# Side-chain replacements in a nanobody against Algoriphagus YoeB

The site on the putative mRNA interferase YoeB from Algoriphagus poses a mixed chemical problem. Its largely helical surface places acidic side chains beside leucines and isoleucines. A binder must cover the hydrophobic groups while supplying partners for any carboxylates it removes from water.

Target sequence: MIFELFFTEKALKGIDRIKKSGNRKLLVKLEKLLDELEEHPYSGTGKPELLKNNYAGLWSRRLNLEHRLIYSIDAQKVTVTLISANGHYTESSR

Starting nanobody (114 residues): QVQLVESGGGLVQVGGSLRLSCVVSGSTISTYTMGWYRQAPGKRREMVADIWFGGIIDYAGSVKGRFTISRDNAKKTSYLQMNNVKPEDTGVYYCRLTRLLDYWGQGTQVTVSS

Predicted structure:
């Protein structure tokens, strides 16, 4: 079963920053994670994790020690929505 | 491993038609841009057509109105329909798949003869 990917504006901006950074290793990992999200969004590399509290219902995968991919899965519509791809994940509201 | 395999190249007479295919393995294609590029002897590789995952299509001016790019995501395939071909269309045609990285096929030769 293949999930359809959708990207929020925030996710697209985060991905664009990663592309412009020139970090090829990070791009290779991100590409792999996107393929996995289409094919098996609940499992795979990057330590898939269902988030809690203010992020309830959202998932996380690690691109590296500093970068995370945040997404939601809609099993009924067979879709994955990419929410963000940020280099600094903090729990502070600043 | 992502692989792209072109087919459908060959000899075609001026004014004739030819259809190129590119089959992708090792990846889905639904969120990728697919494209066709060509390289004539002694020239740089040039864009012929791109088709974005959302369906937006872009053509080189020299092929507009004569060539049509399409895709079949279920078959992981891109097509280039070449109509009314000209001698300047001769070259090696390469399939491109891109989202974050670029993936290229080995190319298929198209030769337009008078």

All structures here are models, and the effects on binding are estimates that no experiment has tested. Residues are numbered sequentially along each chain, without an antibody numbering scheme. The nanobody initially meets the target through its CDR1 and CDR3 loops. Each variant is made from, and compared with, the parent, meaning the best design up to that point.

## 1. T31S and R99P

Binder Thr31 in CDR1 rests against target Leu5. Binder Arg99 in CDR3 forms salt bridges with target Glu31, Asp35 and Glu38, hydrogen-bonds to the Glu31 backbone and packs against Glu31 and Leu34. With both replaced, computed binding goes down sharply, and no reliable pose emerges. Proline removes the positive charge and restricts the loop backbone, a plausible cause, although this variant cannot separate the two replacements.

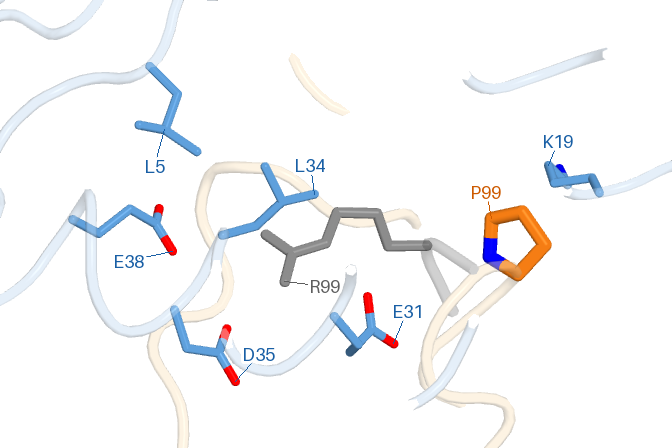
R99P overlaid on the parent's pose near target Glu31, Asp35 and Glu38, with the old side chain gray, the new one orange and target residues blue. Only one of the repeated predictions is pictured each time, with dashes for its possible hydrogen bonds; a bond that most other predictions lack is treated as absent in the text.

## 2. S27W

Binder Ser27 in CDR1 only grazes target Asp35. The tryptophan variant ranks worse, and its placement on the target is uncertain. The large indole ring may be hard to accommodate at this edge of the interface.

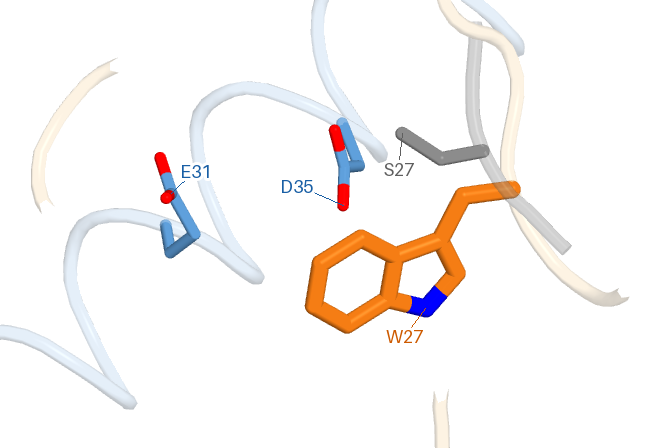
S27W with target Glu31 and Asp35.

## 3. T28G

In CDR1, binder Thr28 lies against target Ile2, Glu38 and Glu39 and hydrogen-bonds to Glu38. Glycine brings computed binding down and leaves no dependable pose. Deleting the side chain removes both a hydroxyl and a packing surface, and probably loosens the loop as well.

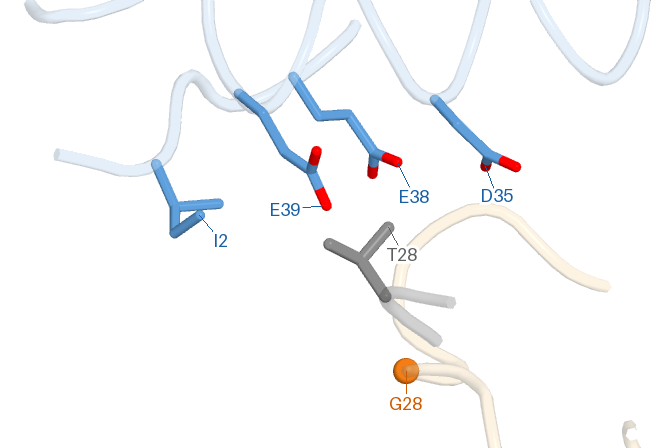
T28G with target Ile2, Asp35, Glu38 and Glu39.

## 4. R99H

Binder Arg99, which bridges target Glu31, Asp35 and Glu38, is now replaced alone. This variant ranks far worse, with no well-defined complex. Histidine is shorter and mostly uncharged at neutral pH, so it probably cannot engage three carboxylates as arginine's guanidinium group does.

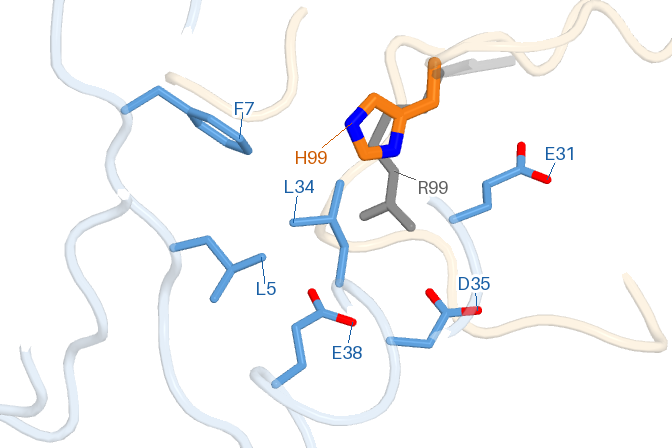
R99H with target Glu31, Leu34, Asp35 and Glu38.

## 5. S30Y

Binder Ser30 in CDR1 makes a hydrogen bond to target Glu38. With tyrosine, computed binding goes up, and this variant becomes the parent.

Tyr30 gives up that bond but packs against target Ile2 and Glu38. Elsewhere, binder Thr28 gains packing and a hydrogen bond with target Asp35, and binder Leu100 reaches target Leu34. The ring likely covers hydrophobic surface beyond serine's reach, and the neighboring gains suggest a closer fit overall.

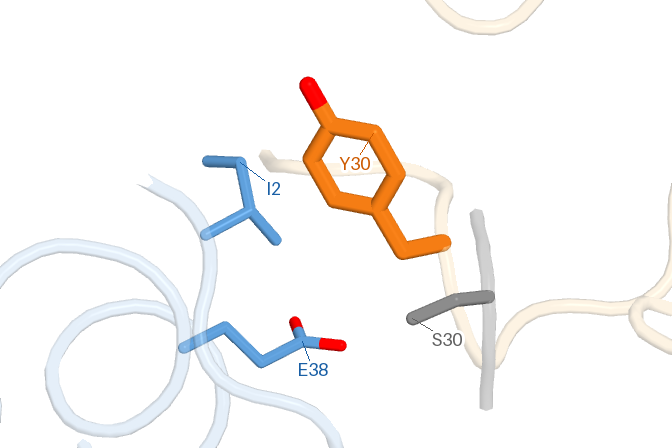
S30Y with target Ile2 and Glu38.

## 6. S27R

Arginine replaces binder Ser27, which still has only glancing contact with target Asp35. The result ranks far worse, and the binder cannot be placed with confidence. A nearby carboxylate evidently does not guarantee a useful salt bridge. As with tryptophan, size may be the obstacle.

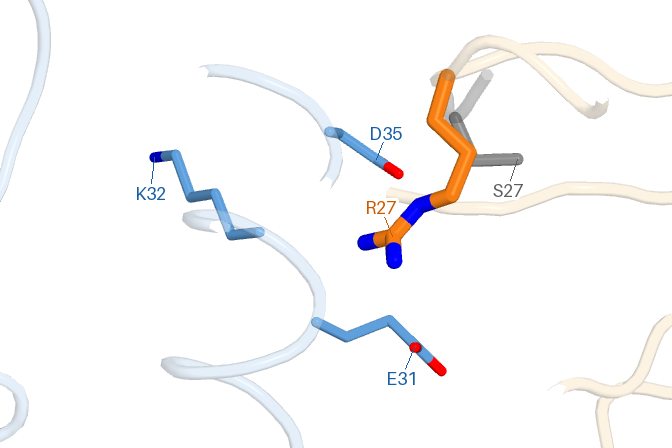
S27R overlaid on the parent's pose, with target Glu31, Lys32 and Asp35.

## 7. S27Y

The same binder serine at the fringe of target Asp35 becomes tyrosine. Computed binding drops steeply. Tyr27 does pack against Asp35, but binder Thr28 stops doing so. The ring appears to displace a neighbor's contact, so its own new contact brings no net benefit.

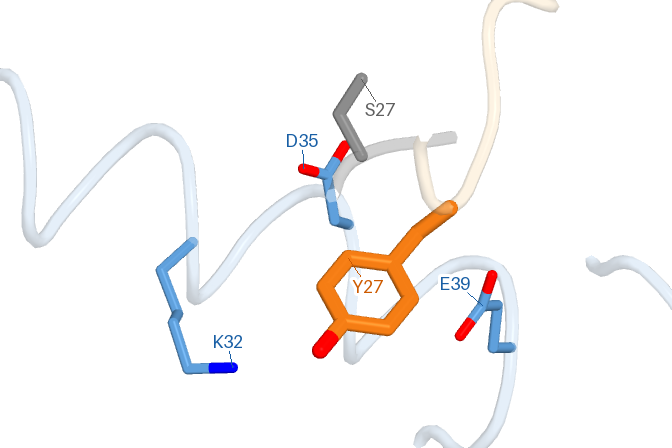
S27Y with target Lys32, Asp35 and Glu39.

## 8. L100Y

Binder Leu100 in CDR3 sits against target Leu30, Glu31 and Leu34, and its backbone hydrogen-bonds to Glu31. Tyrosine ranks far worse and yields no trustworthy pose. A longer, rigid ring with a polar tip probably fits poorly into a hydrophobic space that suits leucine's branched shape.

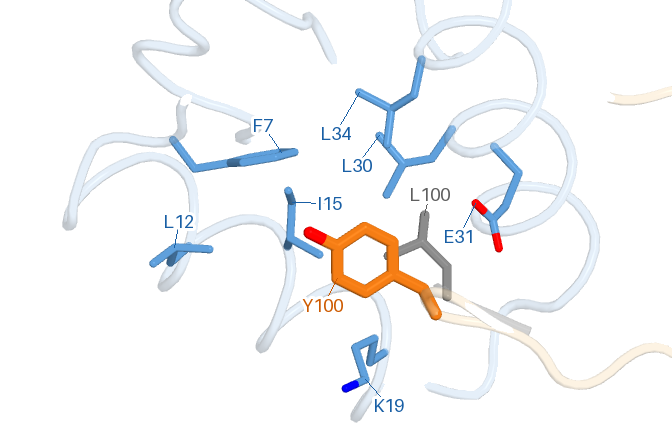
L100Y with target Ile15, Lys19, Leu30, Glu31 and Leu34.

## 9. Y32F

Binder Tyr32 in CDR1 packs against target Glu31 and hydrogen-bonds to Asp35. Removing its hydroxyl sends computed binding down. Phe32 keeps the packing but cannot make the hydrogen bond, and a bond that binder Thr31 makes to target Glu38 in the parent also disappears. The hydroxyl thus seems to satisfy a carboxylate while helping to position CDR1.

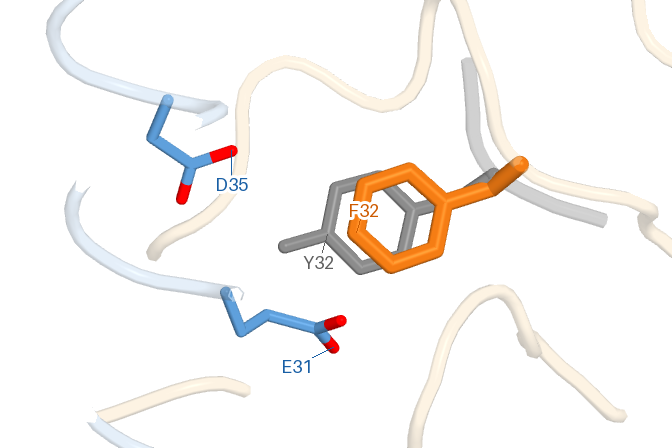
Y32F with target Glu31 and Asp35.

## 10. Y30E

Glutamate replaces binder Tyr30, whose ring lies against target Ile2 and Glu38. The variant ranks far worse than the parent. Glu30 still touches Ile2 but no longer packs against Glu38. Repulsion between the two carboxylates is a likely reason, along with the loss of the aromatic surface.

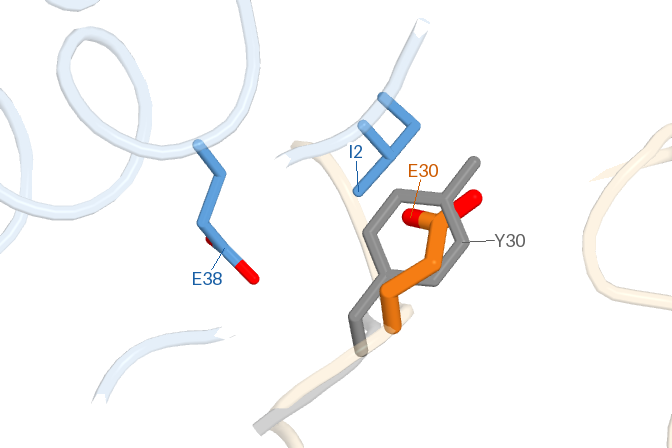
Y30E with target Ile2 and Glu38.

## 11. L101F

In CDR3, binder Leu101 contacts target Leu27 and Val28, while its backbone hydrogen-bonds to Glu31. Phenylalanine causes a large fall in computed binding, and the binding geometry becomes uncertain. Both side chains are hydrophobic, so the difficulty is more likely the size and flat shape of the ring.

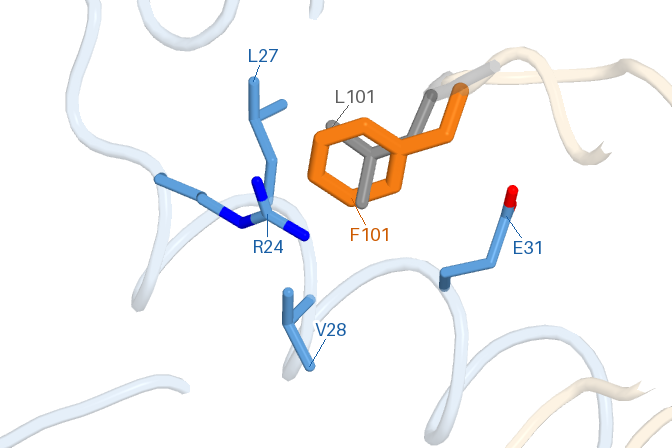
L101F with target Arg24, Leu27, Val28 and Glu31.

## 12. L101V

Binder Leu101, resting on target Leu27 and Val28, is shortened to valine. This variant ranks worse. Val101 keeps Leu27 but loses Val28 and the backbone bond to target Glu31, and binder Tyr103 also loses its hydrogen bond to Glu31. Taken with the phenylalanine result, this suggests that leucine has the right dimensions to cover the patch and align nearby polar groups.

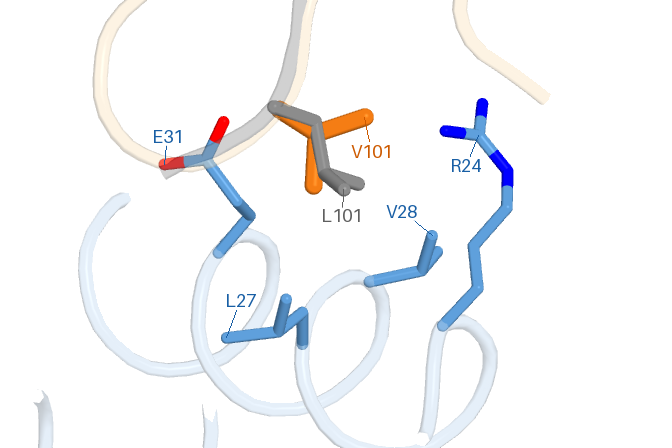
L101V with target Arg24, Leu27, Val28 and Glu31.

## 13. G26N

Binder Gly26 in CDR1 just brushes target Asp35. Computed binding goes down with asparagine. Asn26 makes no consistent target contact, and binder Leu100, in another loop, loses its packing against target Leu34. Glycine may permit a backbone shape that helps seat the binder, but the contacts do not establish this.

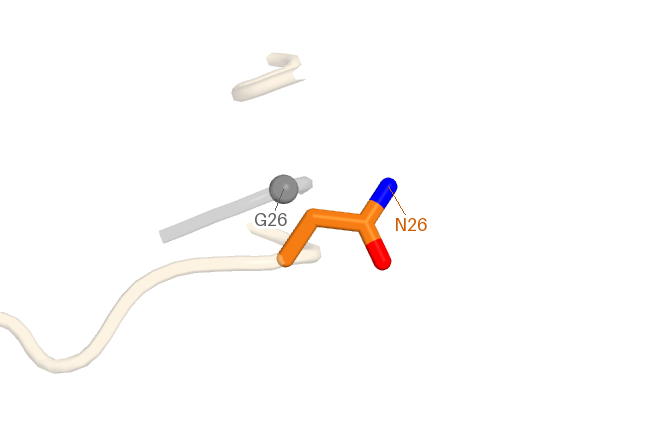
Close-up of G26N, with no target residue near enough to be drawn.

## 14. T31S and R99T

In the parent, binder Thr31 touches target Leu5 and hydrogen-bonds to Glu38, while binder Arg99 spans the three carboxylates. The double replacement ranks far worse, without a credible pose. Threonine at position 99 offers a hydroxyl but lacks arginine's charge and reach. That loss would fit the histidine result, though the share due to T31S remains unresolved.

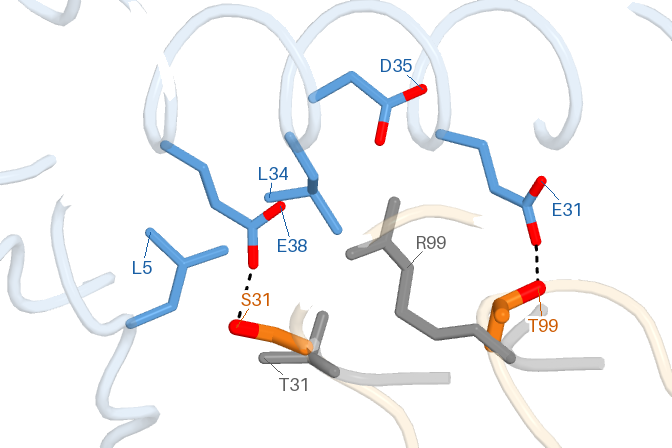
R99T and T31S with target Leu5, Glu31, Leu34, Asp35 and Glu38.

## 15. R99L

Besides its salt bridges, binder Arg99 packs against target Glu31 and Leu34. On replacement with leucine, computed binding falls heavily and no convincing complex is modeled. Leucine could supply some packing but cannot pair with the acids. Proline, histidine, threonine and leucine all lack a long, positively charged side chain, which is probably what this position requires.

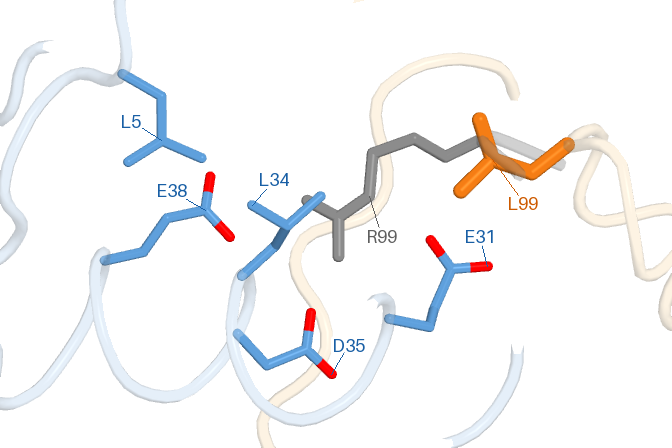
R99L overlaid on the parent's pose, with target Glu31, Leu34, Asp35 and Glu38.

## 16. S27F

Phenylalanine takes the place of binder Ser27, beside target Asp35. It ranks far worse. Phe27 packs against Asp35, while binder Thr28 loses both its packing and its hydrogen bond there. The ring seems to trade a polar partner of the carboxylate for a nonpolar one. All four large side chains tried here fare worse than serine, consistent with crowding.

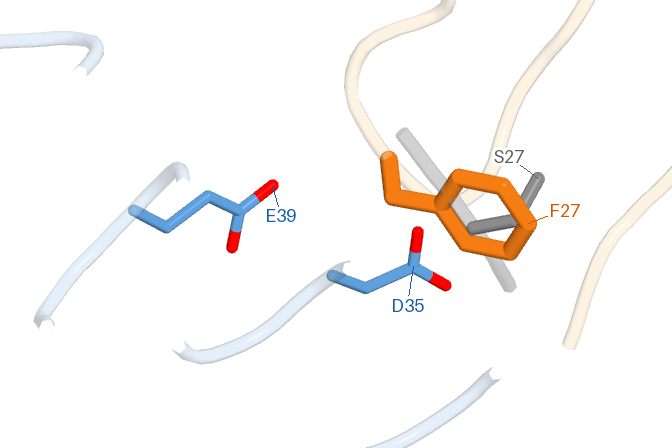
S27F with target Asp35 and Glu39.

## 17. F53S

Binder Phe53 lies in CDR2 and has no persistent contact with the target. The serine variant ranks better and is carried forward as the parent, retaining S30Y. Ser53 makes no lasting contact either, so the contacts do not explain the gain. An indirect effect on the neighboring loops is possible.

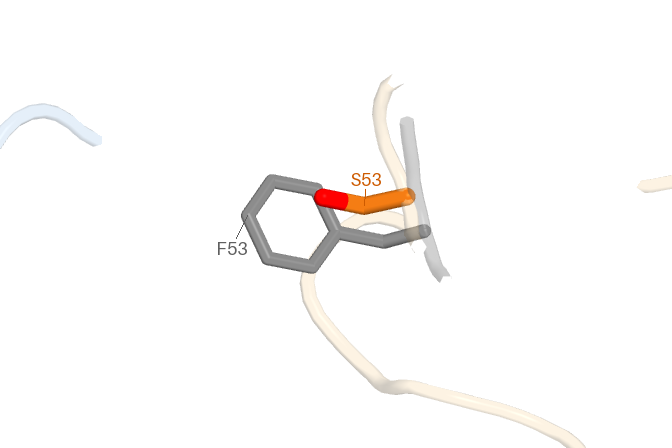
Close-up of F53S, with no target residue near enough to be drawn.

## 18. T31S and W52T

Binder Thr31 packs against target Leu5 and hydrogen-bonds to Glu38 through both backbone and side chain. Binder Trp52 in CDR2 has no regular target contact. Computed binding goes up when both are replaced, and both replacements are kept.

Ser31 preserves the two bonds to target Glu38 but loses Leu5, and Thr52 makes no sustained contact. Neither replacement can be credited alone, and no new contact accounts for the improvement. Because T31S is present here too, the changes at position 99 are the likelier cause of the losses in variants 1 and 14.

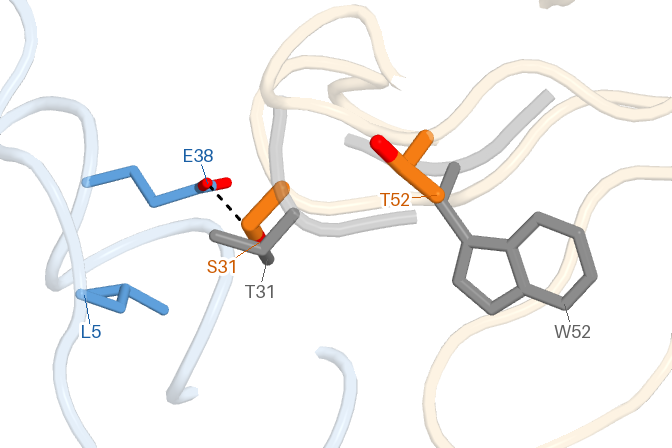
T31S and W52T with target Leu5 and Glu38.

## The resulting design

Variant 18 is the best design overall. It carries S30Y, T31S, W52T and F53S, ranks far better than the starting nanobody and has a confidently modeled interface.

Final sequence: QVQLVESGGGLVQVGGSLRLSCVVSGSTIYSYTMGWYRQAPGKRREMVADITSGGIIDYAGSVKGRFTISRDNAKKTSYLQMNNVKPEDTGVYYCRLTRLLDYWGQGTQVTVSS

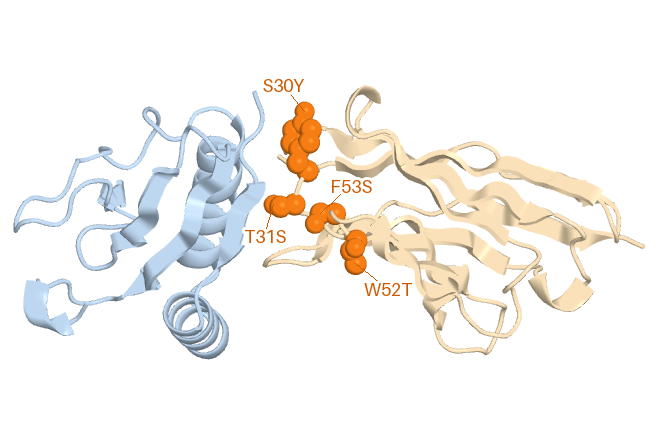
The whole final complex, with the target pale blue, the binder pale orange and side chains that differ from the start as orange spheres.

## What this target wants from a binder

The predictions favor a binder organized around the target's acidic trio of Glu31, Asp35 and Glu38. Arginine at binder position 99 pairs with all three, and no substitute tried preserves a reliable pose. Hydroxyl-bearing binder residues complete the network: Thr28 bonds to target Asp35 and Glu38, Ser31 to Glu38, Tyr32 to Asp35 and Tyr103 to Glu31.

For the hydrophobic surface, the models favor leucine at binder positions 100 and 101. Leu100 packs against target Lys19, Leu30, Glu31 and Leu34, Leu101 covers target Leu27 and Val28, and both offer backbone hydrogen bonds to Glu31. At binder position 30, tyrosine is preferred and rests on target Ile2. Smaller polar residues at binder positions 52 and 53 accompany better computed binding, although only F53S is isolated and the cause is unclear.

The predictions argue against aromatic rings at binder positions 100 and 101, valine at 101, bulky side chains at 27 and a negative charge at 30. They also favor keeping Gly26, the Thr28 side chain, the Tyr32 hydroxyl and, above all, Arg99.